Biochemist: A tryptophan sits on a helix in the middle of this site. The target is an Arc-like DNA binding domain-containing protein from Chloroflexota, possibly just one domain of it.

Target: MSVQVTLTLPDKLRERAQRWANLTHRELPEALTDMLEIVLTPAHTAPNLDKPISAMLDHEVLALSRLQMPHEQGQQMGELLVKQREGELEESERPELLALMQVYERLWIRQSEALAEAVRRGLREPLEP

Starting minibinder: MTIEEYYQAMAAALEQIPEKKTAEALLDFFEGSPAVSGLSPEEKRELRRRMRRYIRRRFPDEQ

Computed backbone of the complex, before any changes:
């Protein structure tokens, strides 16, 4: 069962969202829902932390080191990356891949820094070389 | 970040990938990412060697 929500979008946001929807061959509500899932996952609700990793408490470092893109979004990105590598990526799929790559890269950078700090503090074991 | 720290981060990301070709595609993504732009060309080559070894160890039988 789903909930219906009505939004009033600023003109420039609507235009950017509509261009995204058109490029991905989706209706505007579907495109917005996809963007919200990407942005509102637990992994993305934390990216605006201003404090350096070195200033975080141990439990904060561990939590950040474990953040992952949601499973379904990660699977989708992996499938699109394989298509790109094999030359099978459709033009309509390219903006979706770009969006997923941007989110994943930002998350991975923060997770990587947190993982390195957790290992330096002795909170996690490094993976075998 | 050091080459070892990048290796650990990449290996951790690949641990959840069940298929070899998906893992290789994600590795290509990492190599093109500006996140590793701070490594020298020599360090990037060494990281690639370590990641290829990881892939061989993780997927010993090509499927």
């Amino acid at each position: 069962m789903s909930v219906q929500v009505t939004l009033t979008l600023p003109d420039k946001l609507r235009e950017r969202a509509q261009r995204w929807a058109n490029l991905t061959h989706r209706e505007l509500p579907e495109a917005l829902t996809d963007m919200l899932e990407i942005v509102l996952t637990p992994a993305h609700t934390a990216p605006n932390l201003d404090k350096p990793i070195s200033a975080m408490l141990d439990h904060e470092v561990l939590a950040l080191s474990r953040l992952q893109m949601p499973h379904e979004q990660g699977q989708q990105m992996g499938e699109l990356l394989v298509k790109q590598r094999e030359g099978e990526l459709e033009e309509s799929e390219r903006p979706e891949l770009l969006a997923l790559m941007q989110v994943y890269e930002r998350l991975w950078i923060r997770q990587s820094e947190a993982l390195a700090e957790a290992v330096r503090r002795g909170l996690r074991e490094p993976l075998e070389p | 970040m050091t080459i070892e720290e990048y290796y650990q981060a990449m290996a951790a990301a690949l641990e959840q990938i069940p298929e070899k070709k998906t893992a290789e595609a994600l590795l290509d993504f990492f190599e093109g990412s500006p996140a590793v732009s701070g490594l020298s060309p020599e360090e990037k080559r060494e990281l690639r060697r370590r990641m290829r070894r990881y892939i061989r160890r993780r997927f010993p039988d090509e499927q």

How do they meet?

Structural biologist: The binder's first two helices surround that tryptophan, the target's Trp108, and its third reaches the target's tail. All structures and binding effects here are computed, not measured. Each mutant is built from, and compared with, the best binder so far, the incumbent.

Biochemist: What do E5D, D28N and S33G do?

Structural biologist: Predicted affinity falls sharply, and no reliable pose emerges. The binder's Glu5 and Asp28 formed salt bridges with the target's Arg120 and Arg85, and its Ser33 hydrogen-bonded to Glu105. Shortening the first, neutralizing the second and removing the third's hydroxyl could each contribute.

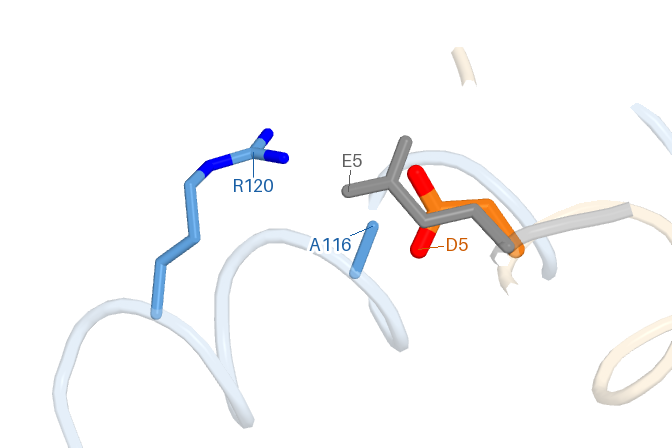
E5D beside the target's Ala116 and Arg120, with the old side chain gray, the new one orange and target residues blue. Only one of the repeated predictions is pictured each time, with dashes for its possible hydrogen bonds; only those that persist from model to model count as bonds in the text.

Biochemist: And A13I, Q16F and F29V?

Structural biologist: They bring a steep fall in predicted affinity, with the binder's placement uncertain. Its Phe29 lay against the target's Leu81, Met101, Tyr104 and Glu105, a patch valine probably cannot span. The other mutations add bulk near the target's Trp108 and Gln68, so blame is unresolved.

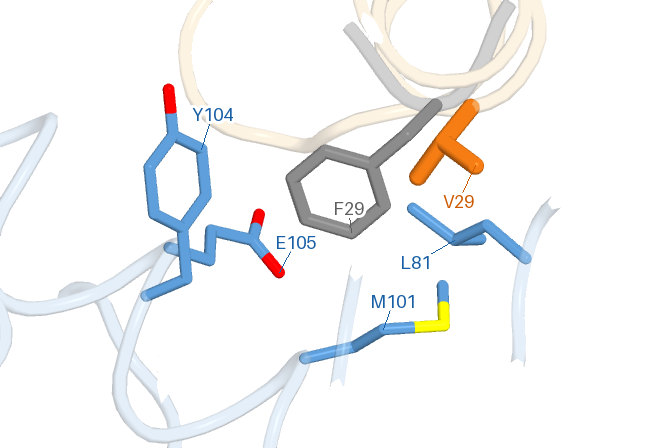
F29V with the target's Leu81, Met101, Tyr104 and Glu105.

Biochemist: What about Y6E, Q16R and V36R?

Structural biologist: Predicted affinity falls heavily, leaving no trustworthy complex. The binder's Tyr6 rested on the target's Trp108, and glutamate is a poor substitute for an aromatic ring, though either new arginine might also hurt.

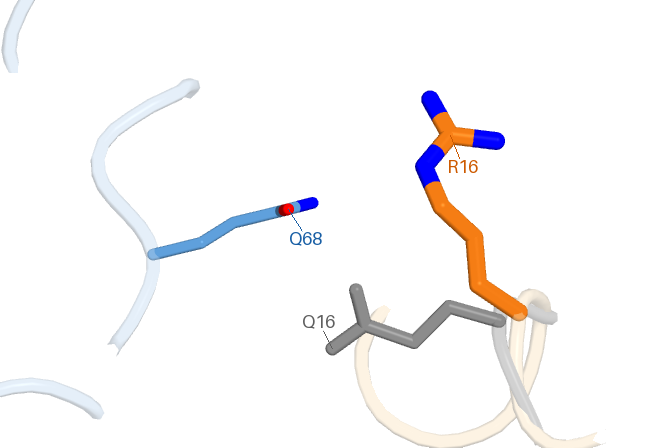
Q16R, overlaid on the incumbent's pose, near the target's Gln68.

Biochemist: How do A9L and K21H fare?

Structural biologist: Predicted affinity falls a long way, and the pose is unresolved. The binder's Ala9 nestled against the target's Trp108 and Ser112, where leucine may not fit. Histidine, mostly uncharged, would also weaken the binder's salt bridge from Lys21 to Glu86.

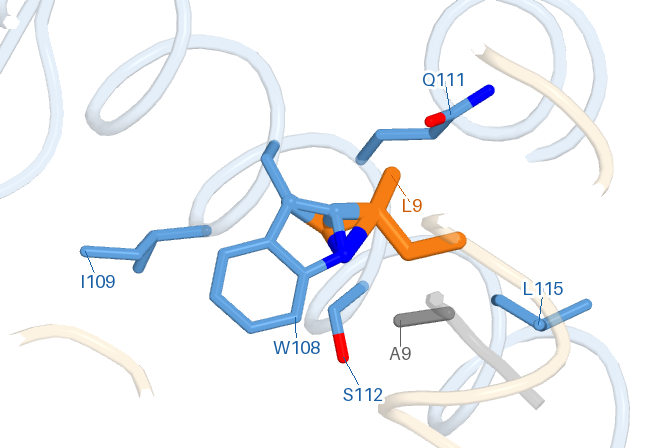
A9L among the target's Trp108, Ile109, Gln111, Ser112 and Leu115.

Biochemist: Q8M with K21E?

Structural biologist: The fall in predicted affinity is large, with no dependable docking. The binder's Gln8 hydrogen-bonded to the backbone of the target's Leu127, which methionine's side chain cannot replicate, and its Glu21 could repel the target's Glu86.

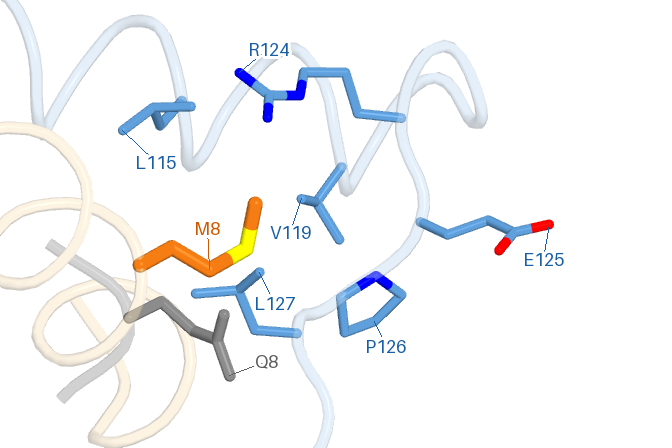
Q8M with the target's Leu115, Val119 and Arg124 through Leu127.

Biochemist: What follows from E15Q and F30Y?

Structural biologist: Predicted affinity falls sharply, and the arrangement is uncertain. The binder's Glu15 only grazed the target's Leu127, whereas its Phe30 lay against Tyr104 and Trp108. An added hydroxyl may be hard to accommodate between those rings.

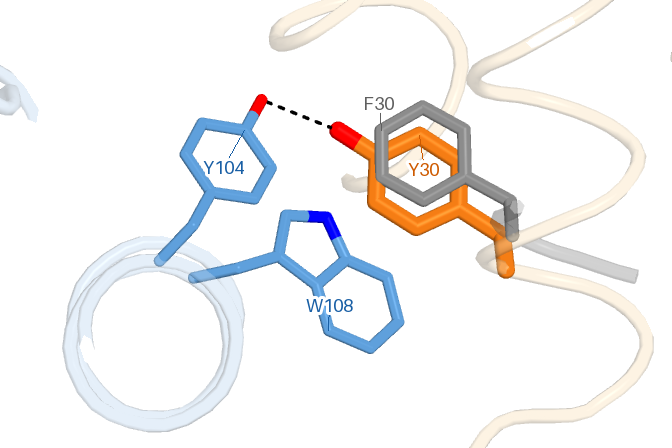
F30Y beside the target's Tyr104 and Trp108.

Biochemist: Suppose we combine Y6W, A9W and F30Y.

Structural biologist: Predicted affinity falls far, without a convincing pose. All three binder positions touched the target's Trp108 and all grow, so crowding is plausible.

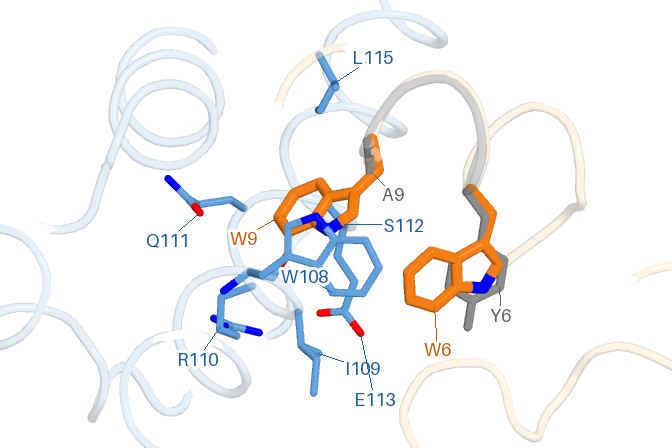
A9W and Y6W, overlaid on the incumbent's pose, with the target's Trp108 through Glu113 and Leu115.

Biochemist: And L26K with F30L?

Structural biologist: Predicted affinity rises, making this the incumbent. The binder's Lys26 keeps leucine's packing on the target's Tyr104 and adds a hydrogen bond to it, as suits a greasy stem with a polar tip. The smaller Leu30 gives up Tyr104 but keeps Trp108, which now hydrogen-bonds to the binder's backbone at Ala9. Neither mutation can be credited alone.

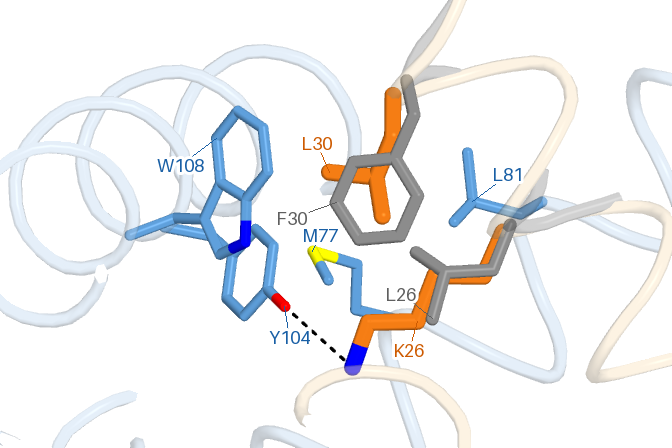
L26K and F30L with the target's Met77, Leu81, Tyr104 and Trp108.

Biochemist: What of A11V and R58K?

Structural biologist: Predicted affinity holds about level, so the incumbent stays. Valine touches the target's Leu127 as alanine did, and neither side chain at binder position 58 makes lasting contact.

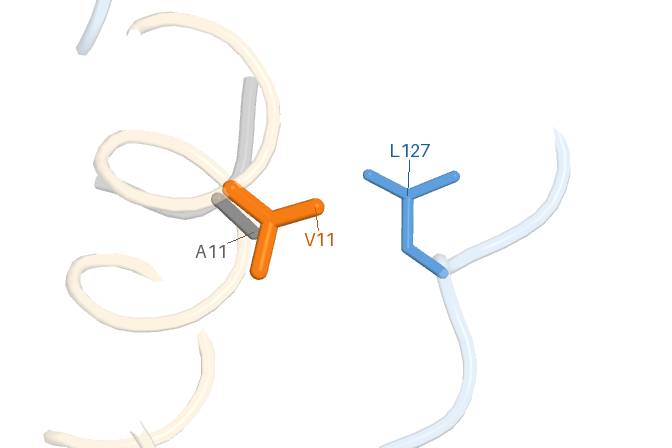
A11V beside the target's Leu127.

Biochemist: K21R and R53A?

Structural biologist: Predicted affinity falls steeply. The binder's Arg21 trades packing on the target's Val82 for a salt bridge with Glu86, and its Lys26 loses the hydrogen bond to Tyr104. Binder position 53 stays off the interface. These shifts hardly explain so large a fall.

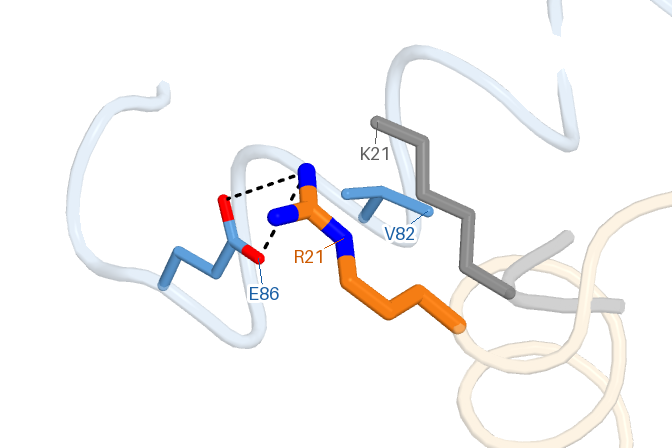
K21R with the target's Val82 and Glu86.

Biochemist: How about A9G, A11V and V36L?

Structural biologist: This mutant takes over, as predicted affinity rises. The binder's Gly9 sheds alanine's packing but keeps the backbone hydrogen bond to the target's Trp108, perhaps allowing a closer approach. Its Val11 still meets Leu127, and Leu36, like valine, only brushes Trp108. The binder's Phe29 regains contact with Glu105, while Lys26 leaves Tyr104. The cause isn't isolated.

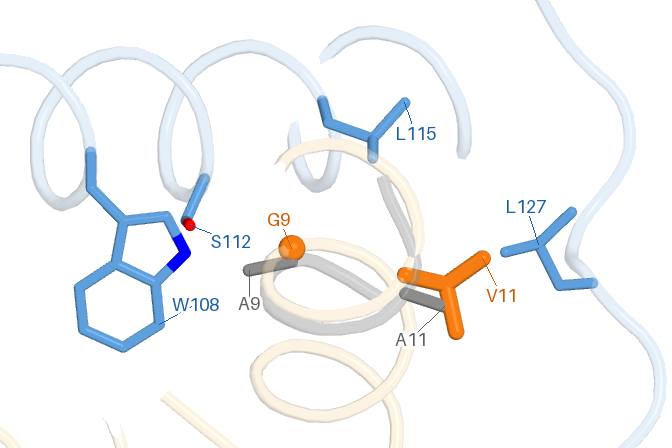
A9G and A11V with the target's Trp108, Ser112, Leu115 and Leu127.

Biochemist: What happens with E15L and D61G?

Structural biologist: Predicted affinity rises, and both are kept. The binder's Leu15 lightly touches the target's Leu127, a nonpolar neighbor that glutamate didn't engage, while position 61 stays clear. The binder's Tyr7, Gln8 and Val11 gain contacts with the target's Glu128, at some cost on Pro129 and Leu127. Removing acidic groups might ease that approach.

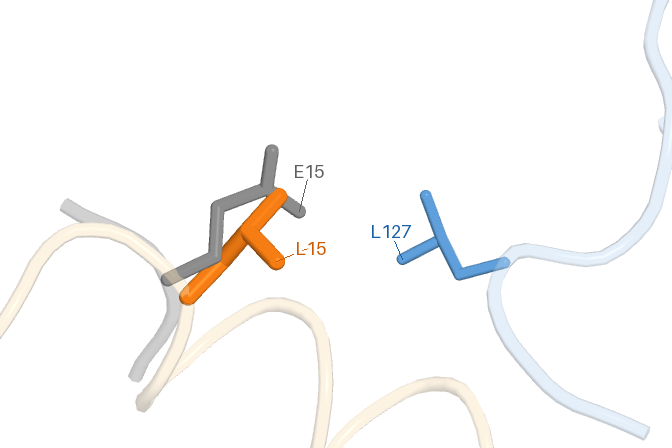
E15L near the target's Leu127.

Biochemist: And I17V with R52E?

Structural biologist: Predicted affinity is essentially unchanged, and neither is kept. Neither binder position steadily touches the target, before or after, though Leu15 settles more firmly on the target's Leu127.

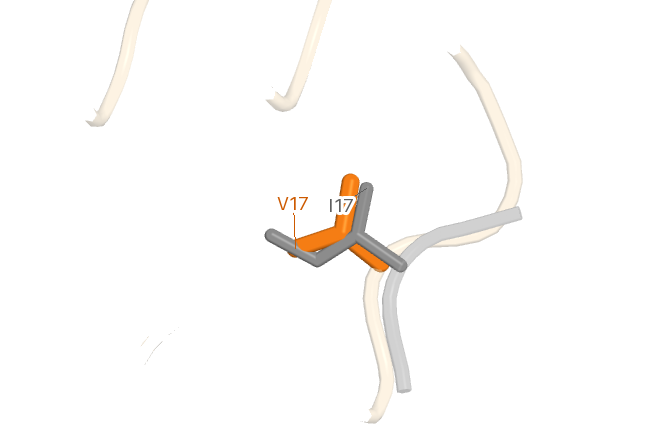
I17V, with no target residue near enough to draw.

Biochemist: What about Q16P with I17V?

Structural biologist: A rise in predicted affinity makes this the incumbent. The binder's Pro16 rests on the target's Gln68, which its Gln16 had ceased to hold, while Val17 stays away. The backbone at binder Ala12 and Ala13 gains hydrogen bonds to the target's Gln68 and Tyr104. Proline may stiffen the loop helpfully; it is the likelier contributor, since I17V made little difference alongside R52E.

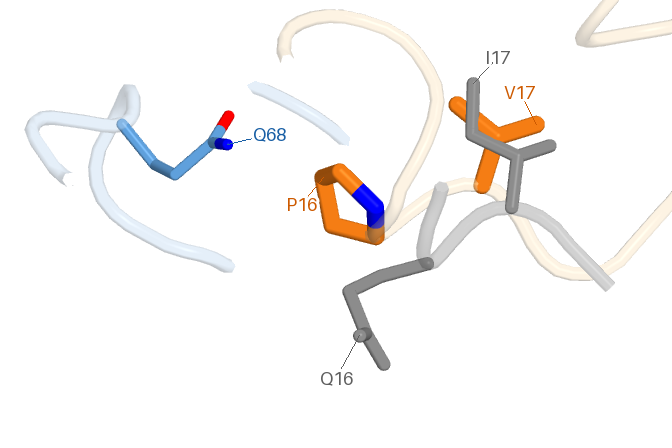
Q16P and I17V with the target's Gln68.

Biochemist: E24N, A25G and Y54F?

Structural biologist: Predicted affinity falls, so the incumbent stands. The binder's Asn24 lacks glutamate's charge and loses the salt bridge to the target's Arg85. Its Gly25 gives up most of alanine's packing on Leu81, Val82 and Arg85, and Phe54 only skims Glu128, where tyrosine packed. The backbone bonds from binder Ala12 and Ala13 also disappear.

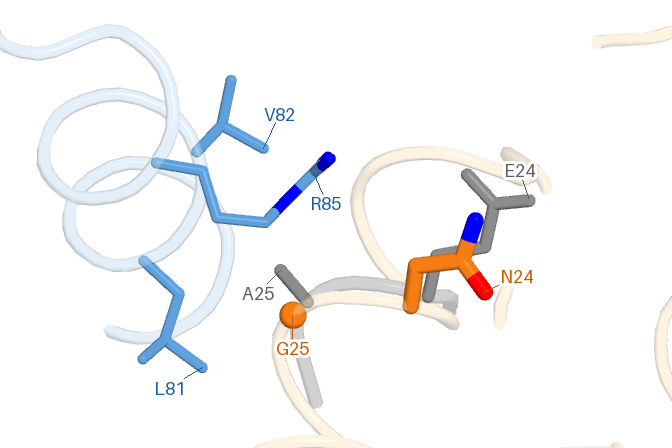
A25G and E24N with the target's Leu81, Val82 and Arg85.

Biochemist: And A12I with Y54R?

Structural biologist: Here predicted affinity falls, and both are dropped. The binder's Ile12 keeps alanine's contacts with the target's Gln68 and Gln111 and adds Leu127, but Arg54 scarcely reaches Glu128 despite its opposite charge. The binder's Tyr7 and Gln8 shift from Glu128 toward Pro129 and Leu127, suggesting a less favorable fit along the tail.

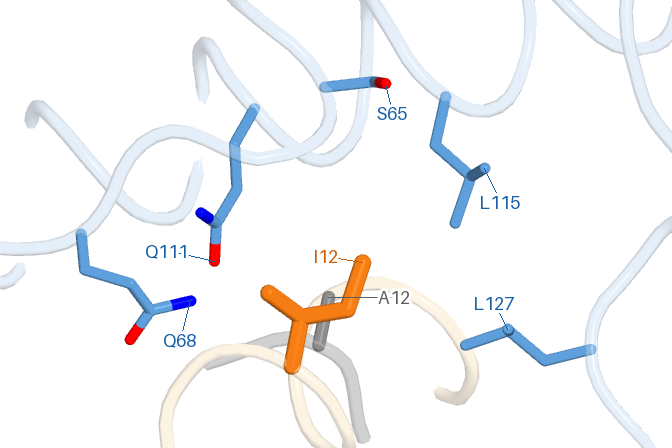
A12I among the target's Ser65, Gln68, Gln111, Leu115 and Leu127.

Biochemist: Which design comes out best?

Structural biologist: The one carrying A9G, A11V, E15L, Q16P, I17V, L26K, F30L, V36L and D61G. Its predicted affinity is far above the start's, and its interface is confidently modelled.

Final binder: MTIEEYYQGMVAALLPVPEKKTAEAKLDFLEGSPALSGLSPEEKRELRRRMRRYIRRRFPGEQ

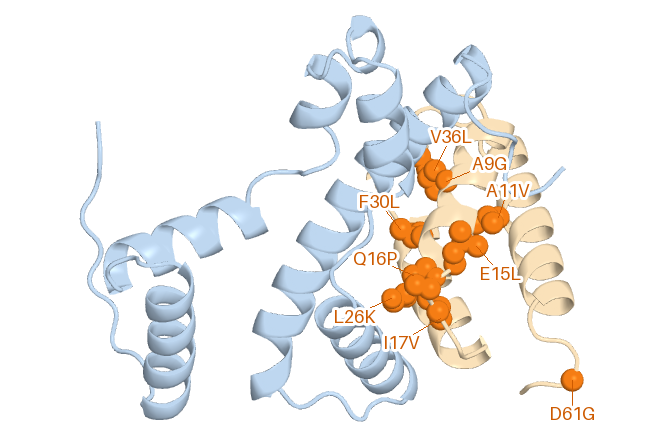
The final complex, with the target pale blue, the binder pale orange and changed side chains as orange spheres.

Biochemist: So what does this target want?

Structural biologist: Mutations came in groups, so individual preferences are inferences. The predictions favor surrounding the target's Trp108 with the binder's Tyr6, Met10, Ala13, Leu30 and Leu36, with a tiny residue at position 9 and the backbone free to hydrogen-bond.

On the binder's second helix, they favor aromatic Phe29 against the target's Met101 and Tyr104, and Ala25 and Lys21 against Val82. The binder's Lys26 lays its stem on Leu81 and Tyr104 while bonding to the backbone of Gly74. Acidic binder residues 24 and 28 pair with the target's Arg85, and Ser33 bonds to Glu105.

The target's tail suits the binder's Gln8 for backbone hydrogen bonds, nonpolar Val11 and Leu15 on Leu127, and Tyr7, Tyr54 and Arg57 around Glu128. The binder's Pro16 suits the target's Gln68.

The predictions discourage bulk at binder position 9, tyrosine at 30, shrinking Phe29, replacing Lys21 or Tyr54, and removing the charges that face the target's Arg85.